# Side-chain swaps in a minibinder against an XRE family regulator

The target was an XRE family transcriptional regulator from Burkholderiaceae, or possibly one domain of it.

Target sequence: MERHNRCFGRVLRRLRRDMHLSQKDLAVHAGVDRTYISLLELGRRSPTLESIVALAAALKIPLSRLFAELEVEIARDVD

Starting design: ESDKEYEFGDPNFEPTDEHEEMMNELFDAEDGKEALRIIEKYREKGFDDYSIFQIASMVYNHTSNEEVKKVLFEKIEELEKKLKNQ

Predicted starting complex, target first:
């Protein structure tokens, strides 16, 4: 299991929950399956560039903010 | 190629944190015996047939561990019959 995928999953879950969205809601907004959101949040799937772009749009944040959140999460995961 | 593995499970199932704990344990299971133990553990904790069916289906559709897949397939078929007879 990729450490970075776990970090992405945690960021995605946090941002989704902050907007009070279900996995289904986010999936519909991003044009993906709910199962794909679940796998991403569990860290069991590596996101594609296309899905990262779609997820940022669905979360109403710029890509730069999504990647900034990811960098912070990765830094916290390594001592 | 979006329709290849969805024949088990409800795509609208929303897992709880406890459901995700079971999913992670099944994804990490090393063999079929461990997968069976995990299923029984969560059944004893009160997970209903519907939840176990959905969780097993998701892991079945996405795991590469063949021993676990075999056990999950058998459980999925068992639960599908029970749920259709309601």
């Amino acid at each position: 299991m990729e450490r970075h995928n776990r970090c992405f999953g945690r960021v995605l879950r946090r941002l989704r929950r902050d907007m009070h969205l279900s996995q289904k809601d986010l999936a519909v907004h991003a044009g993906v399956d709910r199962t794909y959101i679940s796998l991403l949040e569990l860290g069991r799937r590596s996101p594609t560039l296309e899905s990262i772009v779609a997820l940022a749009a669905a979360l109403k944040i710029p890509l730069s903010r999504l990647f900034a959140e990811l960098e912070v999460e990765i830094a916290r995961d390594v001592d | 190629e979006s329709d290849k593995e969805y024949e088990f499970g409800d795509p609208n199932f929303e897992p709880t944190d406890e459901h995700e704990e079971m999913m992670n344990e099944l994804f990490d299971a090393e063999d079929g015996k461990e997968a069976l133990r995990i299923i029984e553990k969560y059944r004893e904790k009160g997970f209903d047939d519907y939840s176990i069916f959905q969780i097993a289906s998701m892991v079945y559709n996405h795991t590469s561990n063949e021993e676990v897949k075999k056990v999950l397939f058998e459980k999925i078929e068992e639960l599908e019959k029970k749920l259709k007879n309601q």

All structures and binding effects described here were computed, not measured.

The 86-residue binder sat with a loop against target Gln23, Lys24 and Arg34. In its first helix, Asp17, Glu20 and Asp28 formed salt bridges with target Arg17, Arg13 and Arg44, respectively, while Met23 rested on target Leu42. Its third helix brought Met58 and His62 against target Thr35 and Leu39.

Every swap was in the binder, and each mutant was compared with its parent, the best design up to then.

## Met58 to Leu

According to the prediction, Met58 to Leu made the binder better at holding the target. Leucine kept methionine's contacts with target Thr35 and Leu39 but no longer reached Ser38, and binder Pro11 lost its backbone hydrogen bond to target Arg34. These losses do not explain the gain, though a less flexible side chain may cost less to immobilize. This mutant became the parent.

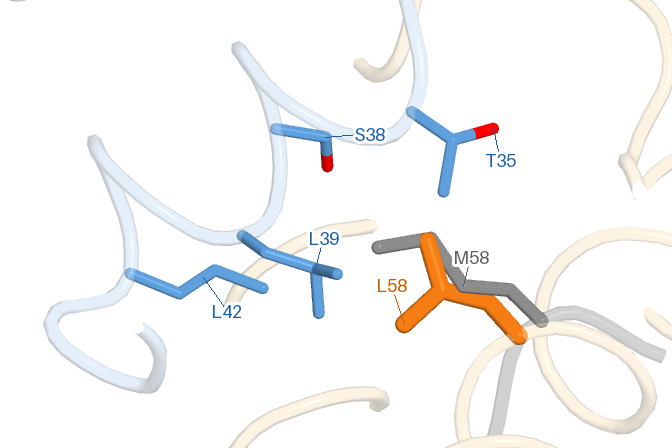
Met58 (gray) to Leu (orange), beside target Thr35, Ser38, Leu39 and Leu42 (blue). These views use one predicted model apiece and draw its polar contacts as dashes; the text counts only contacts that most of the models share.

## Asp10 to Gly and Glu20 to Phe

Checked in silico, Asp10 to Gly with Glu20 to Phe looked like a major downgrade, with no reliable pose. Asp10's backbone had hydrogen-bonded to target Arg34, and glycine may have loosened that loop. Phenylalanine could not replace Glu20's salt bridge to target Arg13.

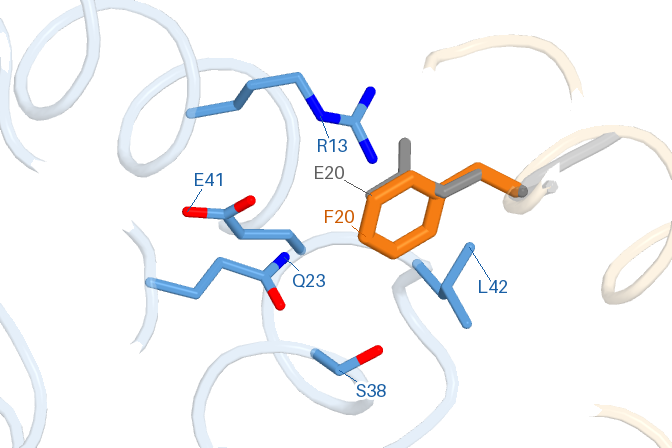
Glu20 to Phe, overlaid on the parent's pose near target Arg13, Glu41 and Leu42.

## Asp17 to Ser and Asn24 to Leu

The mutant carrying Asp17 to Ser and Asn24 to Leu was predicted to be a far weaker binder. Its placement was uncertain. Serine lacked the charge that had paired with target Arg17, and leucine's side chain could not copy Asn24's hydrogen bond to target Arg44. Either loss could have been responsible.

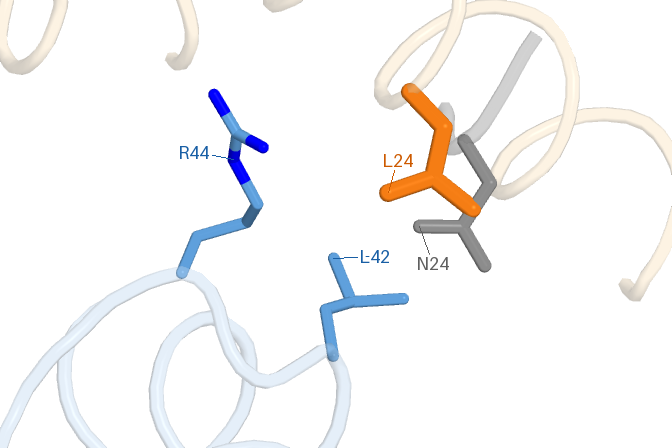
Asn24 to Leu, beside target Leu42 and Arg44.

## Asp17 to Glu and Leu58 to His

Against the parent, Asp17 to Glu with Leu58 to His lost heavily on predicted affinity, and no convincing complex emerged. Glutamate kept the charge facing target Arg17 but lengthened its reach. Histidine put a polar ring where leucine had nestled against target Thr35 and Leu39, plausibly a poor match.

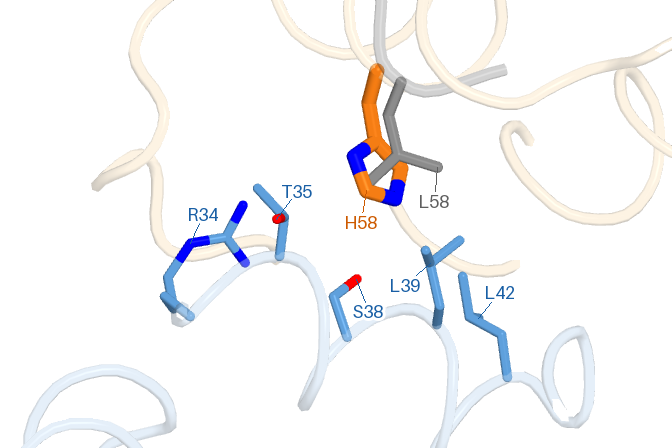
Leu58 to His, near target Thr35, Ser38 and Leu39.

## Glu14 to Asp and Glu20 to Phe

Our calculations indicated that Glu14 to Asp with Glu20 to Phe strongly disfavored complex formation, leaving the pose unresolved. Glu14 had hydrogen-bonded to the backbone of target Gln23 and Lys24, which a shorter acid might not reach. Phe20 again removed the charge opposite target Arg13.

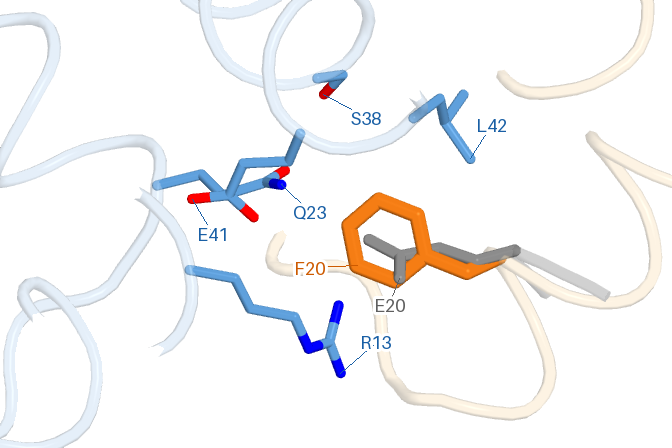
Glu20 to Phe, among target Arg13, Gln23, Glu41 and Leu42.

## Pro11 to Asn and Glu20 to Asp

Pro11 to Asn with Glu20 to Asp was predicted to make the binder far better at holding the target. Position 11 only grazed target Lys24 and Arg34, before and after. Asp20 kept the salt bridge to target Arg13 and the contact with Leu42, but no longer sat close to the target's negatively charged Glu41. Reduced repulsion is a likely explanation, although neither swap was tested alone. Both were carried forward.

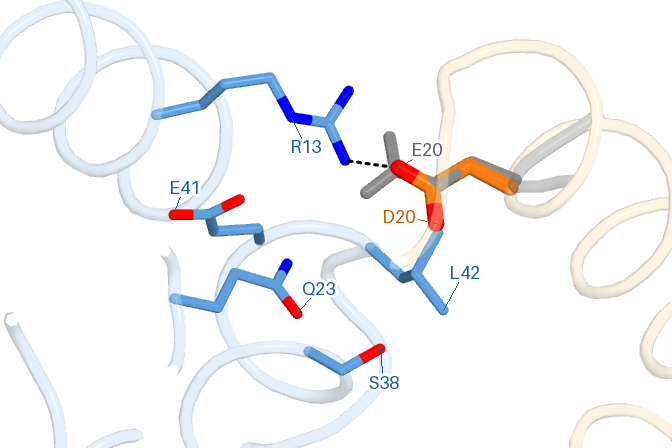
Glu20 to Asp, with target Arg13, Glu41 and Leu42.

## Met23 to Glu

In silico, Met23 to Glu looked like a downgrade. Glutamate still lay against target Leu42, but a charge probably suited that greasy surface less than methionine had. Elsewhere, binder Asn11 settled against target Lys24, while binder Glu14 lost its hydrogen bond to that lysine's backbone.

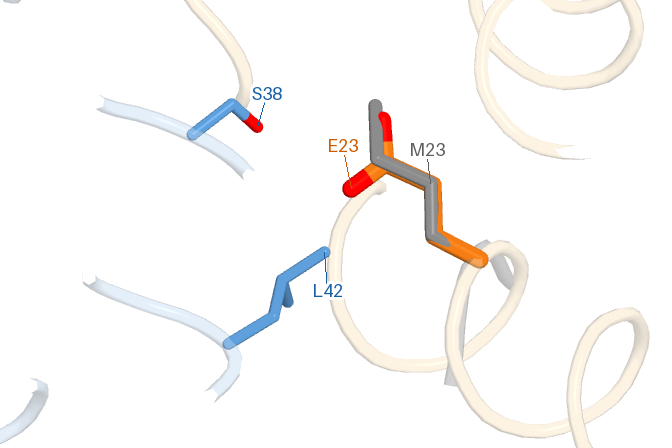
Met23 to Glu, beside target Ser38 and Leu42.

## Met23 to Glu and Tyr60 to Ala

Combining Met23 to Glu with Tyr60 to Ala gave a weaker predicted binder than the parent. Position 60 had no lasting target contact with either side chain. Glu23 again met target Leu42, and the same Glu14 hydrogen bond disappeared, so the glutamate could account for the decline.

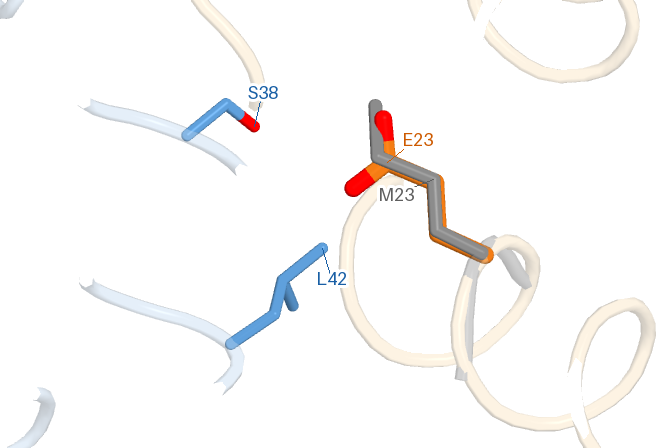
Met23 to Glu in the double mutant, near target Ser38 and Leu42.

## Asn12 to Asp and Asp20 to Phe

Asn12 to Asp with Asp20 to Phe fell far behind on modelled affinity and yielded no dependable pose. Aspartate might in principle have suited target Lys24, Asn12's hydrogen-bond partner. Suspicion therefore fell more on losing the salt bridge to target Arg13.

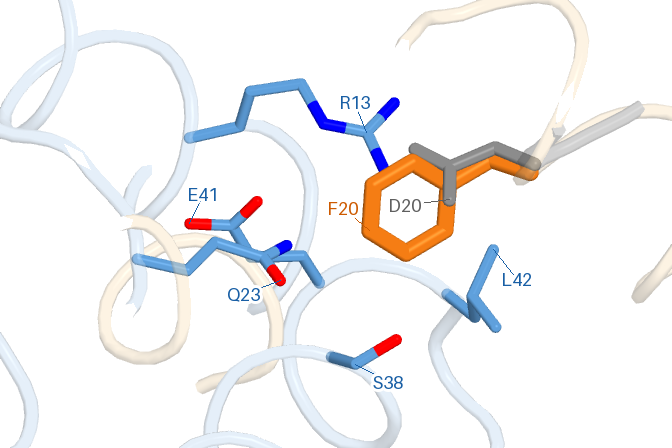
Asp20 to Phe, superimposed on the parent's pose near target Arg13, Glu41 and Leu42.

## Asp28 to Glu and His62 to Tyr

The calculations indicated that Asp28 to Glu with His62 to Tyr disfavored complex formation. Glu28 preserved the salt bridge to target Arg44, and Tyr62 added contact with target Arg45 while staying on Leu39. However, binder Leu58 left target Leu39, and Glu14 lost its bond to the target's Lys24 backbone. The larger side chains may have disturbed the fit.

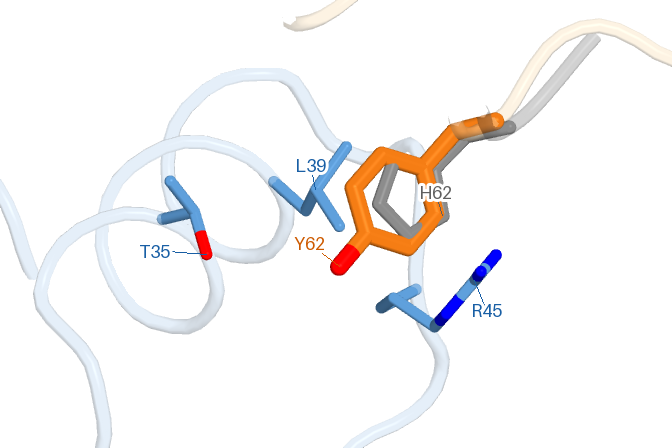
His62 to Tyr, beside target Thr35, Leu39 and Arg45.

## Asn12 to Phe and Phe13 to Asp

According to the prediction, Asn12 to Phe with Phe13 to Asp left the binder much worse at holding the target. No pose could be trusted. Phe12 lacked a polar side chain for target Lys24. Phe13 had bonded to target Arg34 through its backbone, so replacing its ring may have acted indirectly, by reshaping the loop.

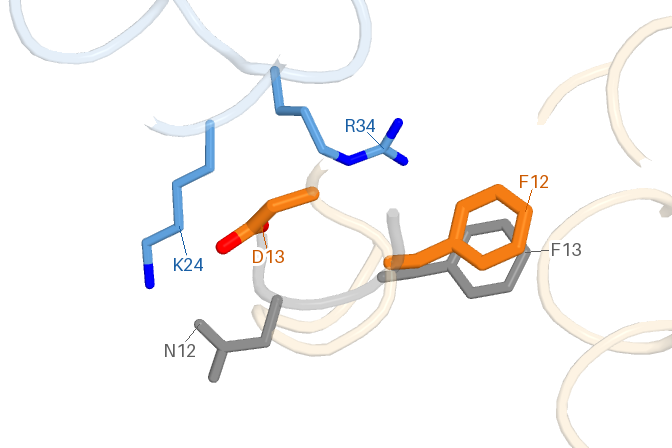
Asn12 to Phe and Phe13 to Asp, overlaid on the parent's pose near target Lys24 and Arg34.

## Phe27 to Ile

Checked computationally, Phe27 to Ile looked like a large downgrade. The ring had spanned target Leu39 and Arg44, whereas isoleucine reached only Arg44, and the binder shifted. Binder Glu14 and Pro15 found target Arg17, and Gln54 found target Arg34, but the loop lost bonds to target Gln23 and Lys24. The broad ring probably helped fix the binder's position.

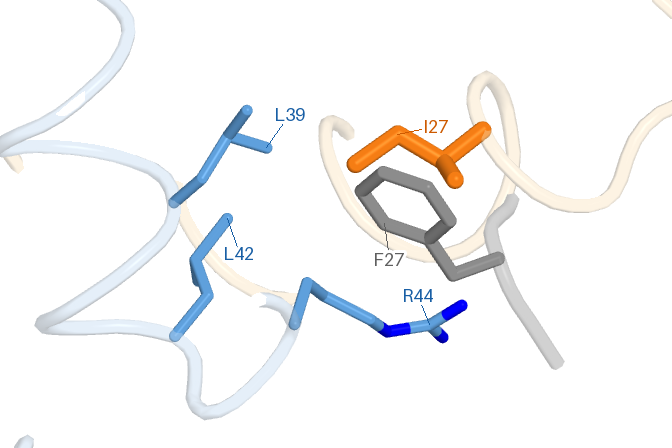
Phe27 to Ile, with target Leu39, Leu42 and Arg44.

## Glu14 to Tyr and Phe27 to Gln

The mutant with Glu14 to Tyr and Phe27 to Gln was expected to bind far more weakly, and had no well-defined pose. Bulky tyrosine replaced the acid bonded to the backbone of target Gln23 and Lys24. Glutamine, like isoleucine, lacked the ring that had covered target Leu39 and Arg44.

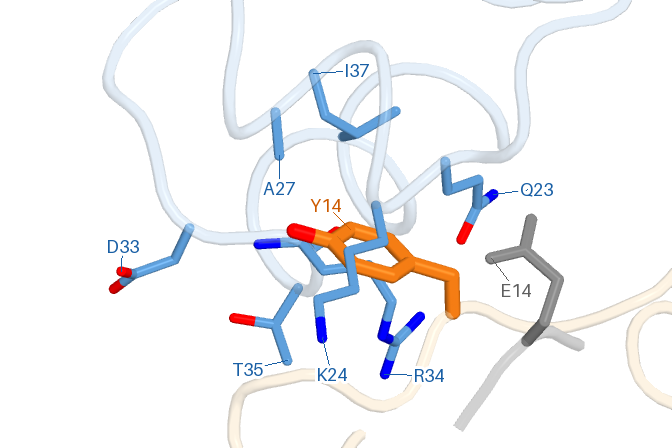
Glu14 to Tyr, laid over the parent's pose near target Gln23, Lys24 and Arg34.

## Gly9 to Thr and Phe47 to Val

Against the parent, Gly9 to Thr with Phe47 to Val won on predicted affinity. Thr9 leaned on target Thr35, where glycine had made no lasting contact, while position 47 remained outside the interface. Binder His62 gained a hydrogen bond to target Arg45. The new contacts may have helped, but neither swap can take sole credit.

Binder Glu14 lost its bond to the target's Lys24 backbone and Leu58 left target Leu39, so those losses did not always signal a worse design. This mutant became the parent.

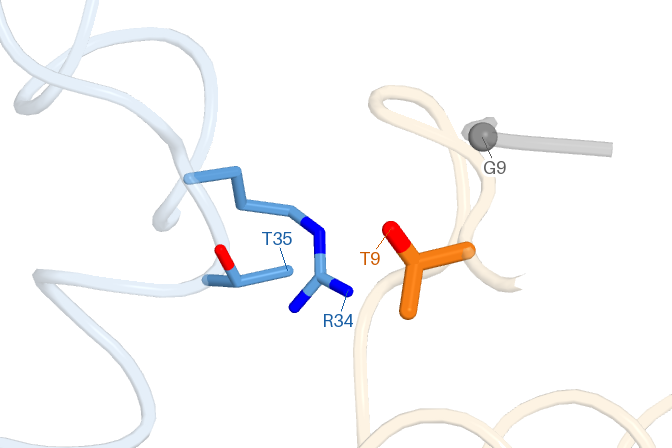
Gly9 to Thr, beside target Arg34 and Thr35.

## Asp20 to Phe and Met23 to Glu

Our calculations indicated that Asp20 to Phe with Met23 to Glu greatly disfavored complex formation, with no credible placement. The pair removed the acid facing target Arg13 and put one where methionine had covered target Leu42, probably mismatching both sites.

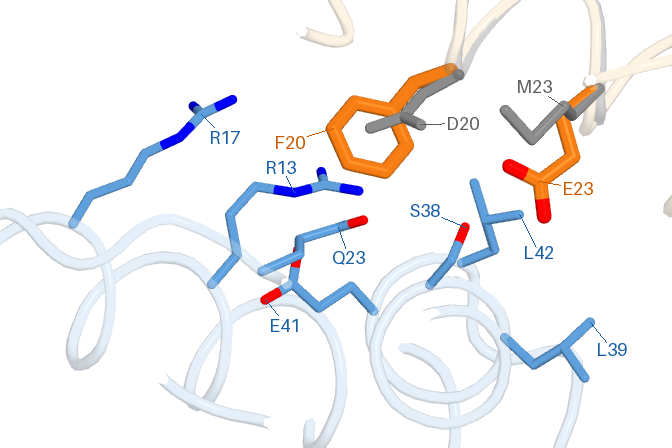
Asp20 to Phe and Met23 to Glu, superimposed on the parent's pose near target Arg13, Glu41 and Leu42.

## Asp20 to Phe and Asn24 to Leu

Asp20 to Phe with Asn24 to Leu was predicted to hold the target far less well. Phe20 lay against target Arg13, Glu41 and Leu42 without a salt bridge, and Leu24 traded hydrogen bonding to target Arg44 for contact with Leu42. Binder Asp17 picked up target Arg13 and the loop gained hydrogen bonds, but Glu14 lost its salt bridge to target Arg16 and Phe27 left target Leu39. Nonpolar packing apparently could not replace the polar pairings.

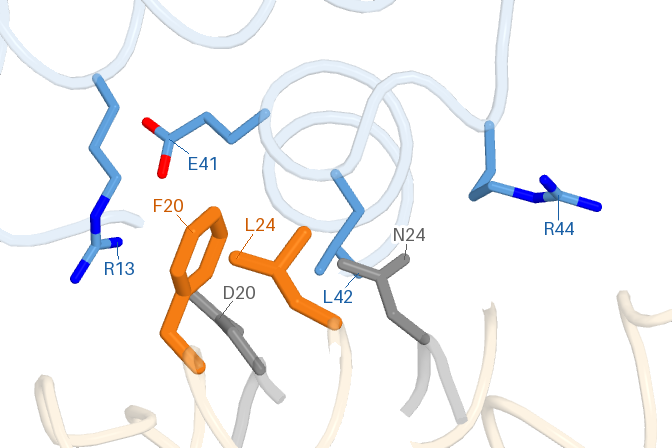
Asp20 to Phe and Asn24 to Leu, with target Arg13, Glu41, Leu42 and Arg44.

## What the target wants from a binder

The best design carried Gly9 to Thr, Pro11 to Asn, Glu20 to Asp, Phe47 to Val and Met58 to Leu. It was predicted to bind far better than the starting design, with a confidently modelled interface.

Final design: ESDKEYEFTDNNFEPTDEHDEMMNELFDAEDGKEALRIIEKYREKGVDDYSIFQIASLVYNHTSNEEVKKVLFEKIEELEKKLKNQ

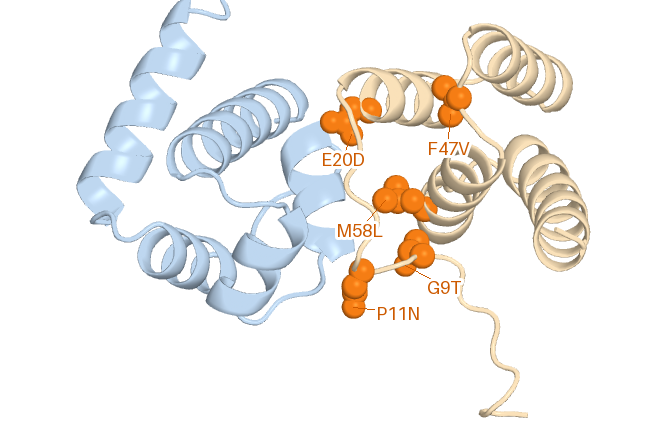
The final complex, with the target pale blue, the binder pale orange and the changed side chains as orange spheres.

The predictions favored binder acids facing the target's arginines: Glu14 at Arg16, Asp17 at Arg17, Asp20 at Arg13 and Asp28 at Arg44. The short acid at position 20 seemed to help by avoiding target Glu41. Polar binder Asn12, Asn24 and His62 supplied hydrogen bonds to target Lys24, Arg44 and Arg45, respectively, while the loop backbone at 10 and 13 held target Arg34. Many of these preferences rest on paired swaps and remain tentative.

Single swaps gave clearer support for nonpolar Met23 on target Leu42, aromatic Phe27 across target Leu39 and Arg44, and Leu58 on target Thr35, where binder Thr9 also rested. The predictions argued against an acid at binder position 23, removing the ring at 27, and phenylalanine at 20, which fared far worse in every pairing tried.